# Redesigning a minibinder against a Bacillus ParB-like nuclease family protein

Our target was a ParB-like nuclease family protein from Bacillus.

Target sequence: MKGRLMTIRLKQIVPIYTESISETVKKRMVRCIRNGGNLSKYLVLEKDPNHKRYYLLSGYVAYEAYKEAGLSTVDCIIKPFSDRTEQMVQLLQNMFHDSRSDWMGKSVFISTLLDKGTSIKEIAKRVGVKAKDLERYLLHPEIP

Starting binder sequence: MRPGYRAKPFFLANLGDEVRVIAAVYQVKPDGSERFLFRIGVRAKGVRDVQRAVDERADEVLAQ

The predicted pose of the binder on its target:
Amino acid sequence: MKGRLMTIRLKQIVPIYTESISETVKKRMVRCIRNGGNLSKYLVLEKDPNHKRYYLLSGYVAYEAYKEAGLSTVDCIIKPFSDRTEQMVQLLQNMFHDSRSDWMGKSVFISTLLDKGTSIKEIAKRVGVKAKDLERYLLHPEIP
Amino acid sequence: MRPGYRAKPFFLANLGDEVRVIAAVYQVKPDGSERFLFRIGVRAKGVRDVQRAVDERADEVLAQ
């Protein structure tokens, strides 16, 4: 089932990960928001069935820009709740297909899925990439 | 944390049952400037434990 458009309070949005963002990119987006412009993509969320909070699946840079710009609510796409394994798969899909994401996020989520029993072949199938594309993140030289 | 060094988390993923962190370790010079040395990966039980876990791991690597 596809997501539903809703206006969501920013403070109810909970990112699954945090990462340093280019100040130049963030400031550019904040400036656009303050000048009455629209960012081109909605945030994509899942609602926690047991709490008044939403997990952030897509739009991490925009989310940080909305926060800095001081918005109280934003229009979001709400998907059905799943679980953390499915959320990691979705995050990897977004990192590989929709944005140029950091190697750290790819490395951490691929290694986490492997540690929890999802094979490299299954990850590749569900994310929509080749197993070779995943392998370079298993041997990242900067993670001991 | 060893004197003259600082470890800063810059990627953190909350996975429900654990937190996974990537941090950068710096040498702090007498003038207060920082020189990047290396990165570390760390697992922590929760967000409140992150800095302690990062500092402990950084000290282990620096002792080698």

Every structure and binding effect we will discuss came from computation, and none was measured.

## L12->H + L15->D + R20->H + R39->H

L12->H + L15->D + R20->H + R39->H made predicted binding far worse than in the parent, meaning the best design so far. Originally, binder L12 paired backbones with target T18, and L15 lay against target F109 and T112. Binder R20 and R39 formed salt bridges with target D115 and E142, respectively. The mutant could not be placed reliably, but a carboxylate beside the target's phenylalanine was one plausible liability.

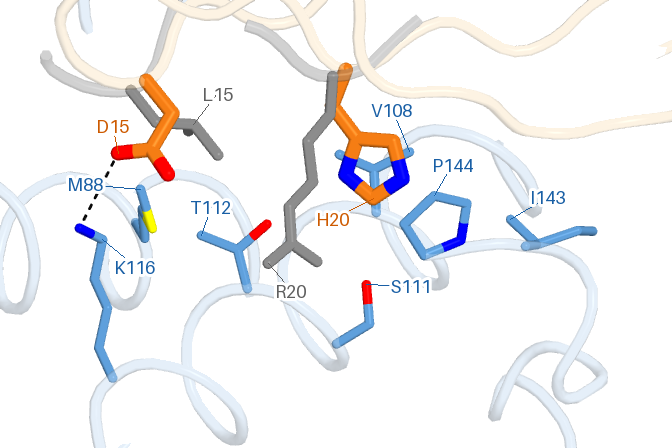
Binder R20->H and L15->D are shown with old side chains gray, new ones orange, and target residues including V108, S111 and T112 blue. Here and below, any dashes link polar atoms that lie close in one sampled model; the discussion ignores those that don't recur across predictions.

## F11->L + D17->V + G41->N + R57->L

Next came F11->L + D17->V + G41->N + R57->L, which greatly diminished modelled binding. The binder's F11 had nestled among target Y17, E19, M104, G105 and V108, while its D17 paired with target K116. Binder G41 and R57 had only grazed the target near P144. No dependable complex emerged, so we can only suspect that losing the ring and the charge mattered.

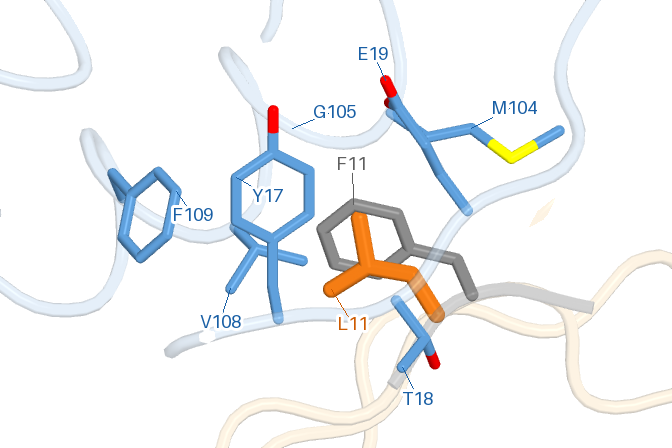
Binder F11->L is shown among target Y17, E19, M104 and V108.

## R39->A + R57->A

The binder with R39->A + R57->A was expected to bind far less avidly than the parent. Both arginines had faced the end of the target chain, R39 resting on E142 and R57 skimming P144. Alanine may have left too little side chain to cover that region, although the mutant's position was uncertain and neither substitution was tested alone.

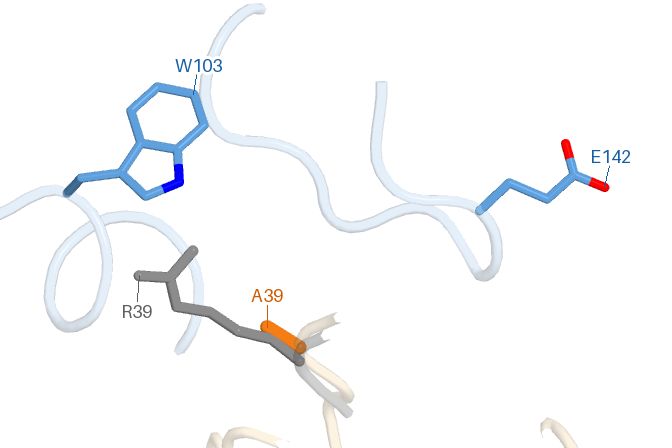
Binder R39->A is shown with target W103 and E142.

## F11->Y + L12->S + L15->F + R39->Y

In silico, F11->Y + L12->S + L15->F + R39->Y lowered affinity sharply. It added a hydroxyl to the binder ring that had sat against target M104 and V108, shrank the residue opposite target T18, and put aromatics where the binder had met target F109 and E142. Without a trustworthy structure, the cause stayed open.

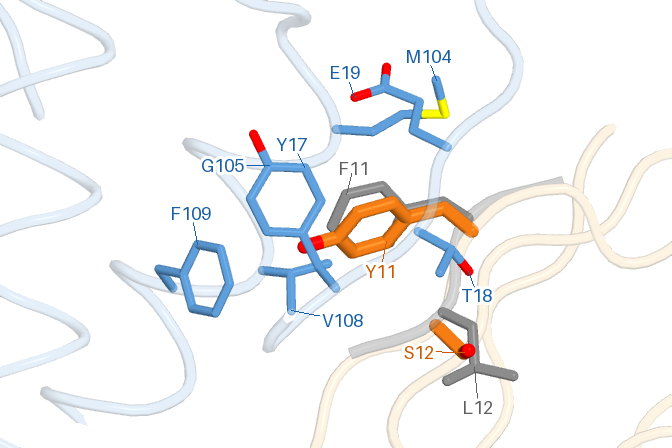
Binder F11->Y and L12->S are overlaid on the parent's pose, with target Y17, T18, M104 and V108.

## L12->A + L15->N + R20->E + R39->H

The complex bearing L12->A + L15->N + R20->E + R39->H was predicted to be much looser, and its geometry was unresolved. In the parent, binder R20 lay across target V108 and T112, hydrogen-bonded to S111 and T112, and paired with D115. Glutamate could have repelled that aspartate, while asparagine at binder position 15 offered target F109 less nonpolar surface.

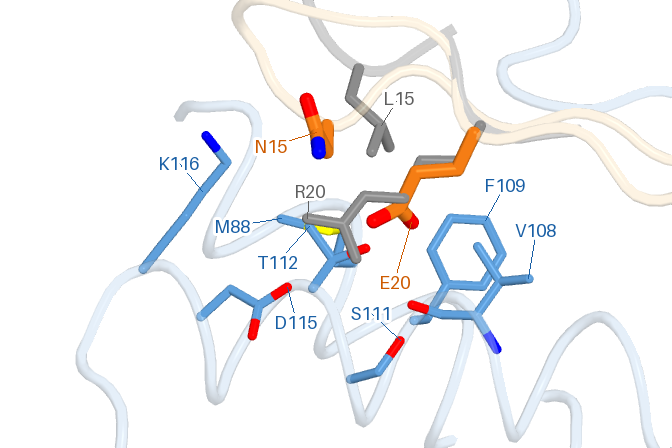
Binder R20->E and L15->N are overlaid on the parent's pose, with target F109, T112 and D115.

## F10->M + F11->Y + E18->A + R20->Q

F10->M + F11->Y + E18->A + R20->Q made computed binding much worse, with no credible placement. Both binder phenylalanines had touched target M104, whereas binder E18 had barely reached target K116. Glutamine at binder position 20 could not reproduce the salt bridge to target D115, so nonpolar and charged contacts may have suffered together.

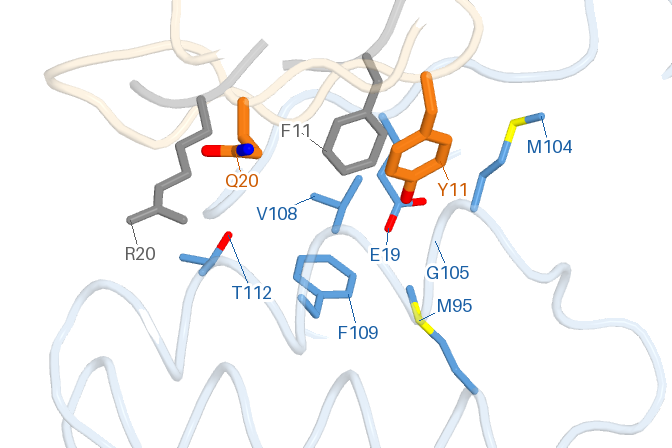
Binder F11->Y and R20->Q appear with target M104, V108, F109 and T112.

## F10->N + F11->H + L12->I + L15->R

Here the mutant was F10->N + F11->H + L12->I + L15->R, and predicted binding fell steeply. The binder's first strand had paired with target T18 and S20, and together with the following loop it had covered target M104, V108 and F109. Making this stretch more polar probably suited that greasy surface poorly, though the model was too uncertain to show it.

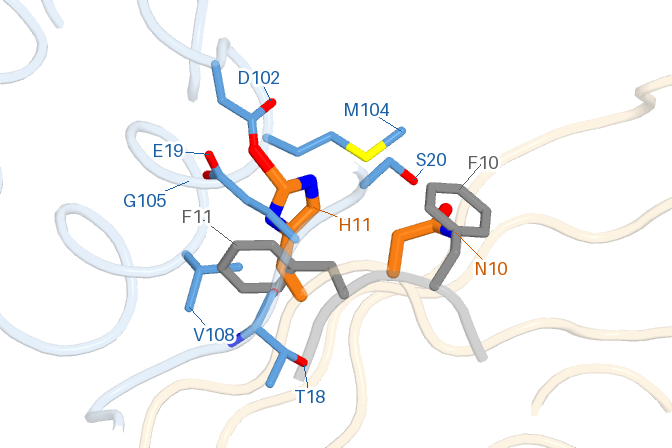
Binder F11->H and F10->N appear with target E19, S20, M104 and V108.

## F11->I + L12->A + L15->P + R39->S

With F11->I + L12->A + L15->P + R39->S, the binder was expected to hold the target far less avidly, and no clear binding mode emerged. It gave up the ring beside target Y17 and the long side chain beside target E142. Proline, which restricts backbone angles, might also have distorted the binder loop facing target F109.

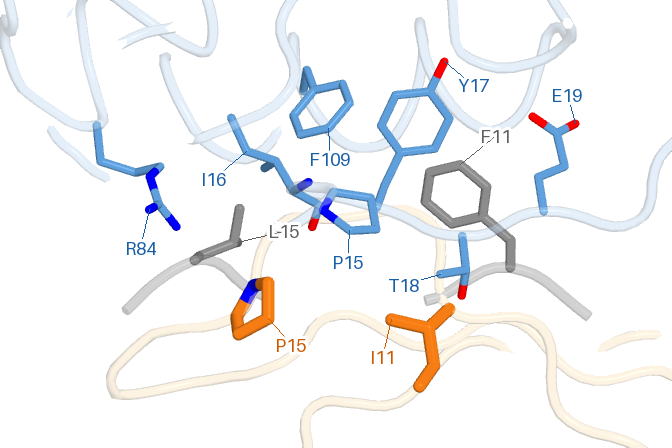
Binder F11->I and L15->P are overlaid on the parent's pose, with target Y17, R84 and F109.

## L12->F + D17->G

In the calculations, L12->F + D17->G lowered affinity. Binder F12 kept the backbone hydrogen bond to target T18, which needs no particular side chain, but G17 lost the salt bridge to target K116. Farther away, binder R39 lost its salt bridge to target E142, and I22 and I40 came off target I143 and P144. The cost may therefore have been spread across the interface.

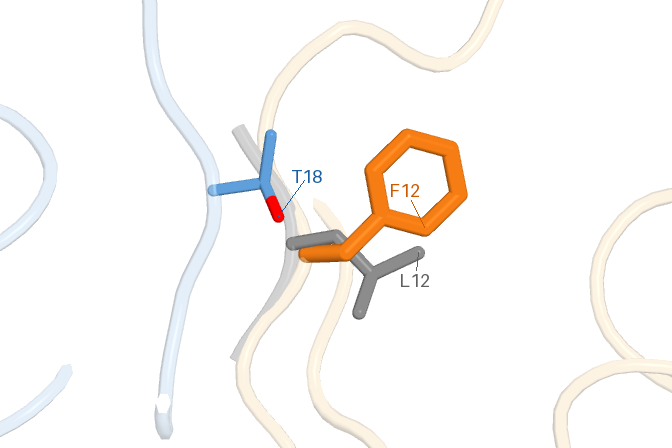
Binder L12->F is shown with target T18.

## D17->G + R39->E

The complex carrying D17->G + R39->E was modelled as looser than the parent's. The salt bridge to target K116 disappeared again, and binder E39 only brushed target E142 and its surroundings. Binder R20 also lost its packing on target T112 and its salt bridge to D115. Both mutants with glycine at position 17 had now fallen behind, which suggested a role for that acid without isolating it.

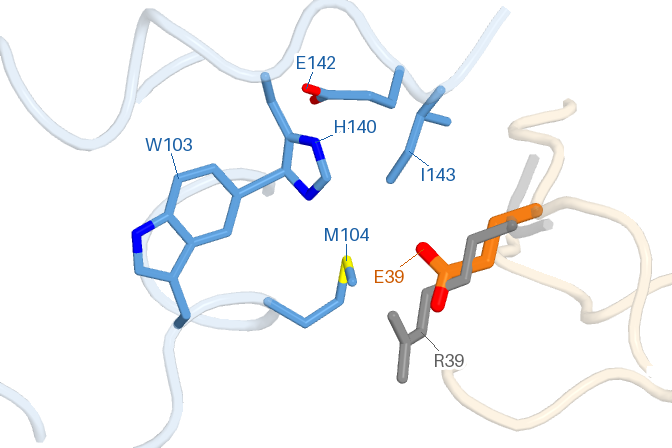
Binder R39->E is shown with target W103, M104, H140 and E142.

## A13->W + N14->W + I22->Y + I40->Y

A13->W + N14->W + I22->Y + I40->Y made predicted binding far worse. Binder A13 had rested on target F109, and the N14 backbone had bonded to target I16 and R84. Binder I22 had met target M104, V108 and I143, with I40 against target P144. The large aromatics may have crowded these surfaces apart, but there was no reliable structure to check.

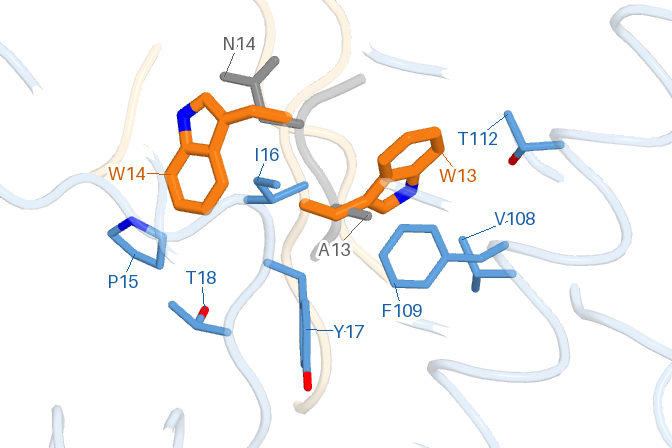
Binder A13->W and N14->W appear with target I16, Y17, F109 and T112.

## F10->Y + F11->W + R20->M + R43->K

Then came F10->Y + F11->W + R20->M + R43->K, which left computed binding essentially unaffected. Binder Y10 kept the old contacts, and W11 reached target F109 as well. However, M20 retained only the contact with target V108, and K43 scarcely reached target D115, so both salt bridges to that aspartate were gone. Extra packing may have offset the polar losses. The parent was retained.

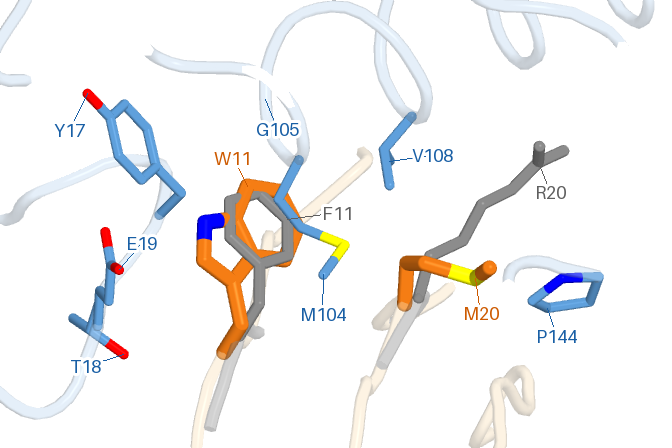
Binder F11->W and R20->M appear with target Y17, E19, M104 and V108.

## F11->W + A13->P

The binder with F11->W + A13->P was predicted to bind much less avidly, and could not be positioned with confidence. Tryptophan had just been tolerated in other company, so suspicion fell on proline. Binder A13 had touched target F109 from between two residues that paired with the target's backbone. Proline lacks an amide hydrogen and could have disrupted that strand.

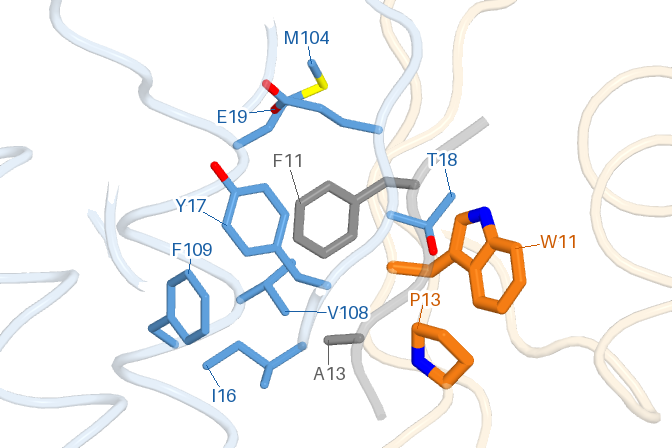
Binder F11->W and A13->P appear with target I16, Y17, T18 and F109.

## F10->K + N14->D

In silico, F10->K + N14->D raised affinity greatly, and this mutant became the parent. Binder K10 still leaned on target M104, as lysine's hydrocarbon stem allows, although its backbone bond to target S20 was absent from this model. Binder D14 kept the backbone bonds to target I16 and R84. Elsewhere, binder F11 gained contact with target F109, and I22 with target W103. The binder may have settled better onto the helix, but the local contacts did not explain so large a gain or reveal which substitution supplied it.

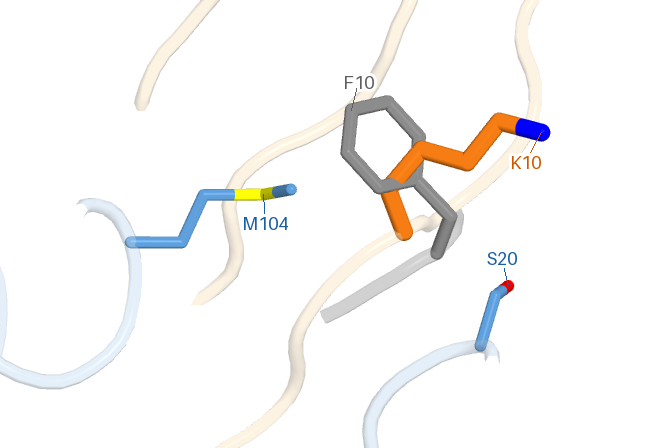
Binder F10->K is shown with target S20 and M104.

## L12->N + A13->E + D14->H + F36->V

The complex bearing L12->N + A13->E + D14->H + F36->V was predicted to be far looser than the new parent's. Binder N12 and E13 added hydrogen bonds to target T18 and T112, respectively, H14 packed against target I16, and position 36 stayed out of contact. Yet E13 put a charge against nonpolar target V108 and F109, probably at a cost in lost hydration. Binder L15 also left target F109, and D17 lost target K116. New hydrogen bonds were no guarantee of progress.

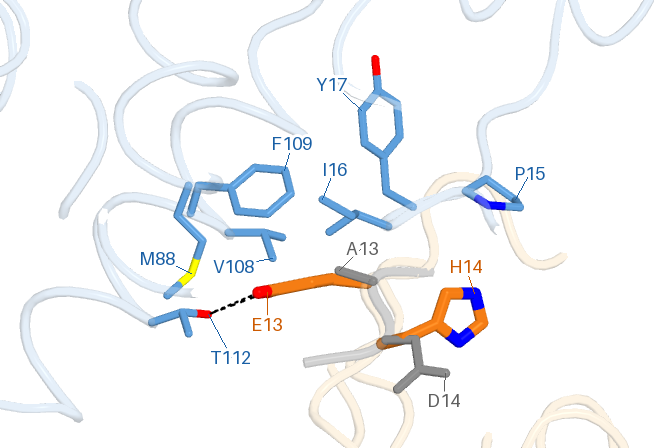
Binder A13->E and D14->H appear with target I16, V108, F109 and T112.

## K10->I + L12->A + D17->E + R57->Y

K10->I + L12->A + D17->E + R57->Y made little difference to modelled binding and was not carried forward. Binder I10 touched target M104 and bonded to the S20 backbone, while A12 still paired with target T18. Binder E17 preserved the salt bridge to target K116, and Y57 merely skimmed target P144, as arginine had. Apparently these side chains could vary while their interactions survived.

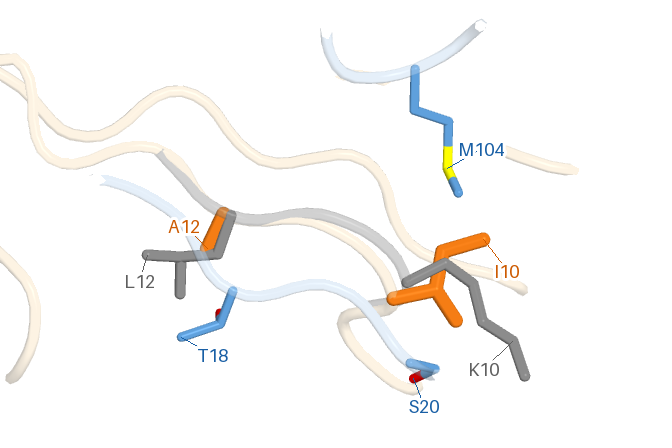
Binder K10->I and L12->A appear with target T18, S20 and M104.

## R39->Y + I40->V + G41->A + G46->A

Here the mutant was R39->Y + I40->V + G41->A + G46->A. Predicted binding was enhanced, and all four substitutions passed into the new parent. Binder R39 had by now been resting on target W103; tyrosine covered both W103 and M104, a natural setting for an aromatic ring. Binder A41 grazed target L139, while V40 and A46 made no lasting contact. Binder E18 gained a salt bridge to target K116, although D14 lost its bond to target R84 and L15 left target F109. Tyrosine was a plausible contributor, but was not tested alone.

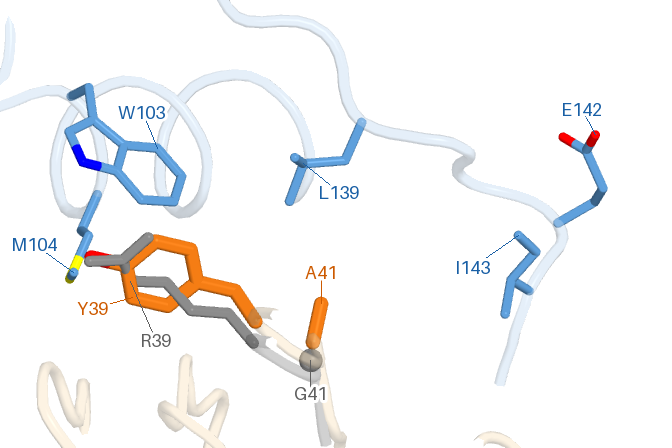
Binder R39->Y and G41->A appear with target W103, M104 and L139.

## K10->Q + A41->P

The binder with K10->Q + A41->P was expected to bind about as avidly as the parent, which stayed in place. In this parent, binder K10 both touched target M104 and bonded to the S20 backbone, and glutamine did the same. Proline at binder position 41 gave up only a glancing contact with target L139, presumably of little value.

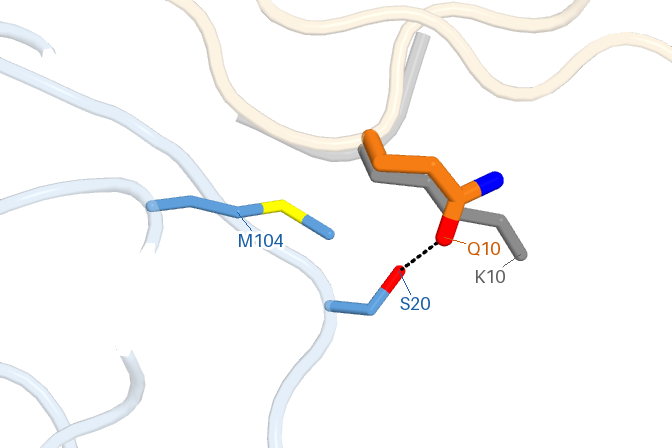
Binder K10->Q is shown with target S20 and M104.

## A13->E + Y39->W

By computation, A13->E + Y39->W lowered affinity drastically and left no convincing complex. Glutamate again replaced the binder methyl group facing target F109, as in an earlier large loss. That made it the likelier culprit, although tryptophan might also have fitted target W103 and M104 less well than tyrosine.

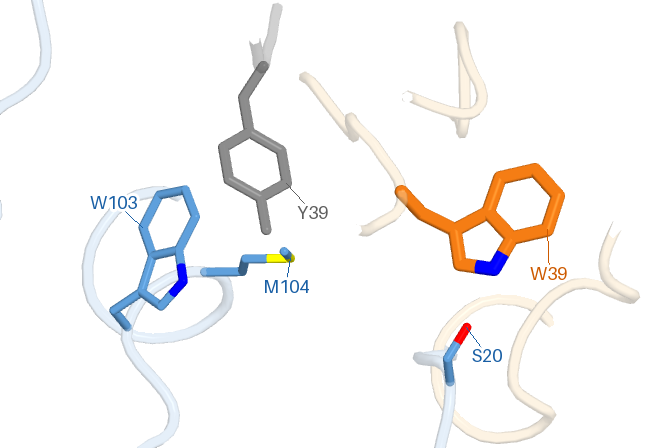
Binder Y39->W is overlaid on the parent's pose, with target S20, W103 and M104.

## F10->K + N14->D + R39->Y + I40->V + G41->A + G46->A

The best design overall combined these six substitutions. It was predicted to bind far better than the start, with a confidently modelled interface.

Final binder sequence: MRPGYRAKPKFLADLGDEVRVIAAVYQVKPDGSERFLFYVAVRAKAVRDVQRAVDERADEVLAQ

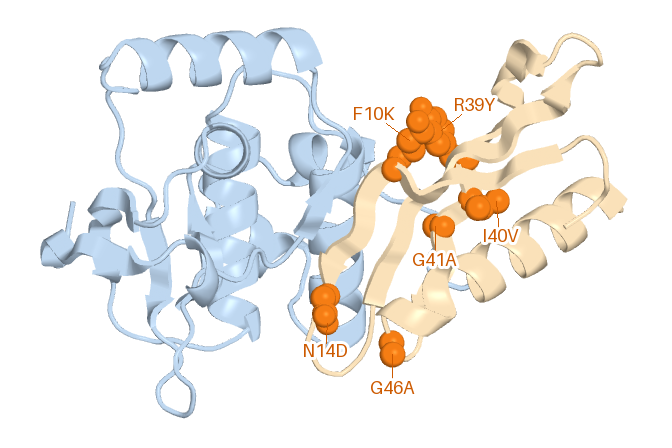
The whole final complex is shown with the target pale blue, the binder pale orange, and side chains that differ from the start as orange spheres.

So what did this target want? The predictions favored a binder strand whose positions 10, 12 and 14 paired backbones with target S20, T18 and I16. Position 10 accepted lysine, isoleucine or glutamine against target M104, position 12 accepted leucine or alanine, and the best designs had aspartate at 14.

They also favored nonpolar cover for the target helix from W103 to T112. On the binder, that meant phenylalanine at 11, or possibly tryptophan, with a small alanine at 13, leucine at 15, isoleucine at 22 and tyrosine at 39. Complementary charges bordered that patch, with binder acids at 17 and 18 meeting target K116, and binder R20 meeting target D115.

The predictions argued against glutamate, proline or bulk at binder position 13, against polar residues at 15, and against smaller or more polar replacements for F11. Because the substitutions always came in groups, each of these preferences remained an inference.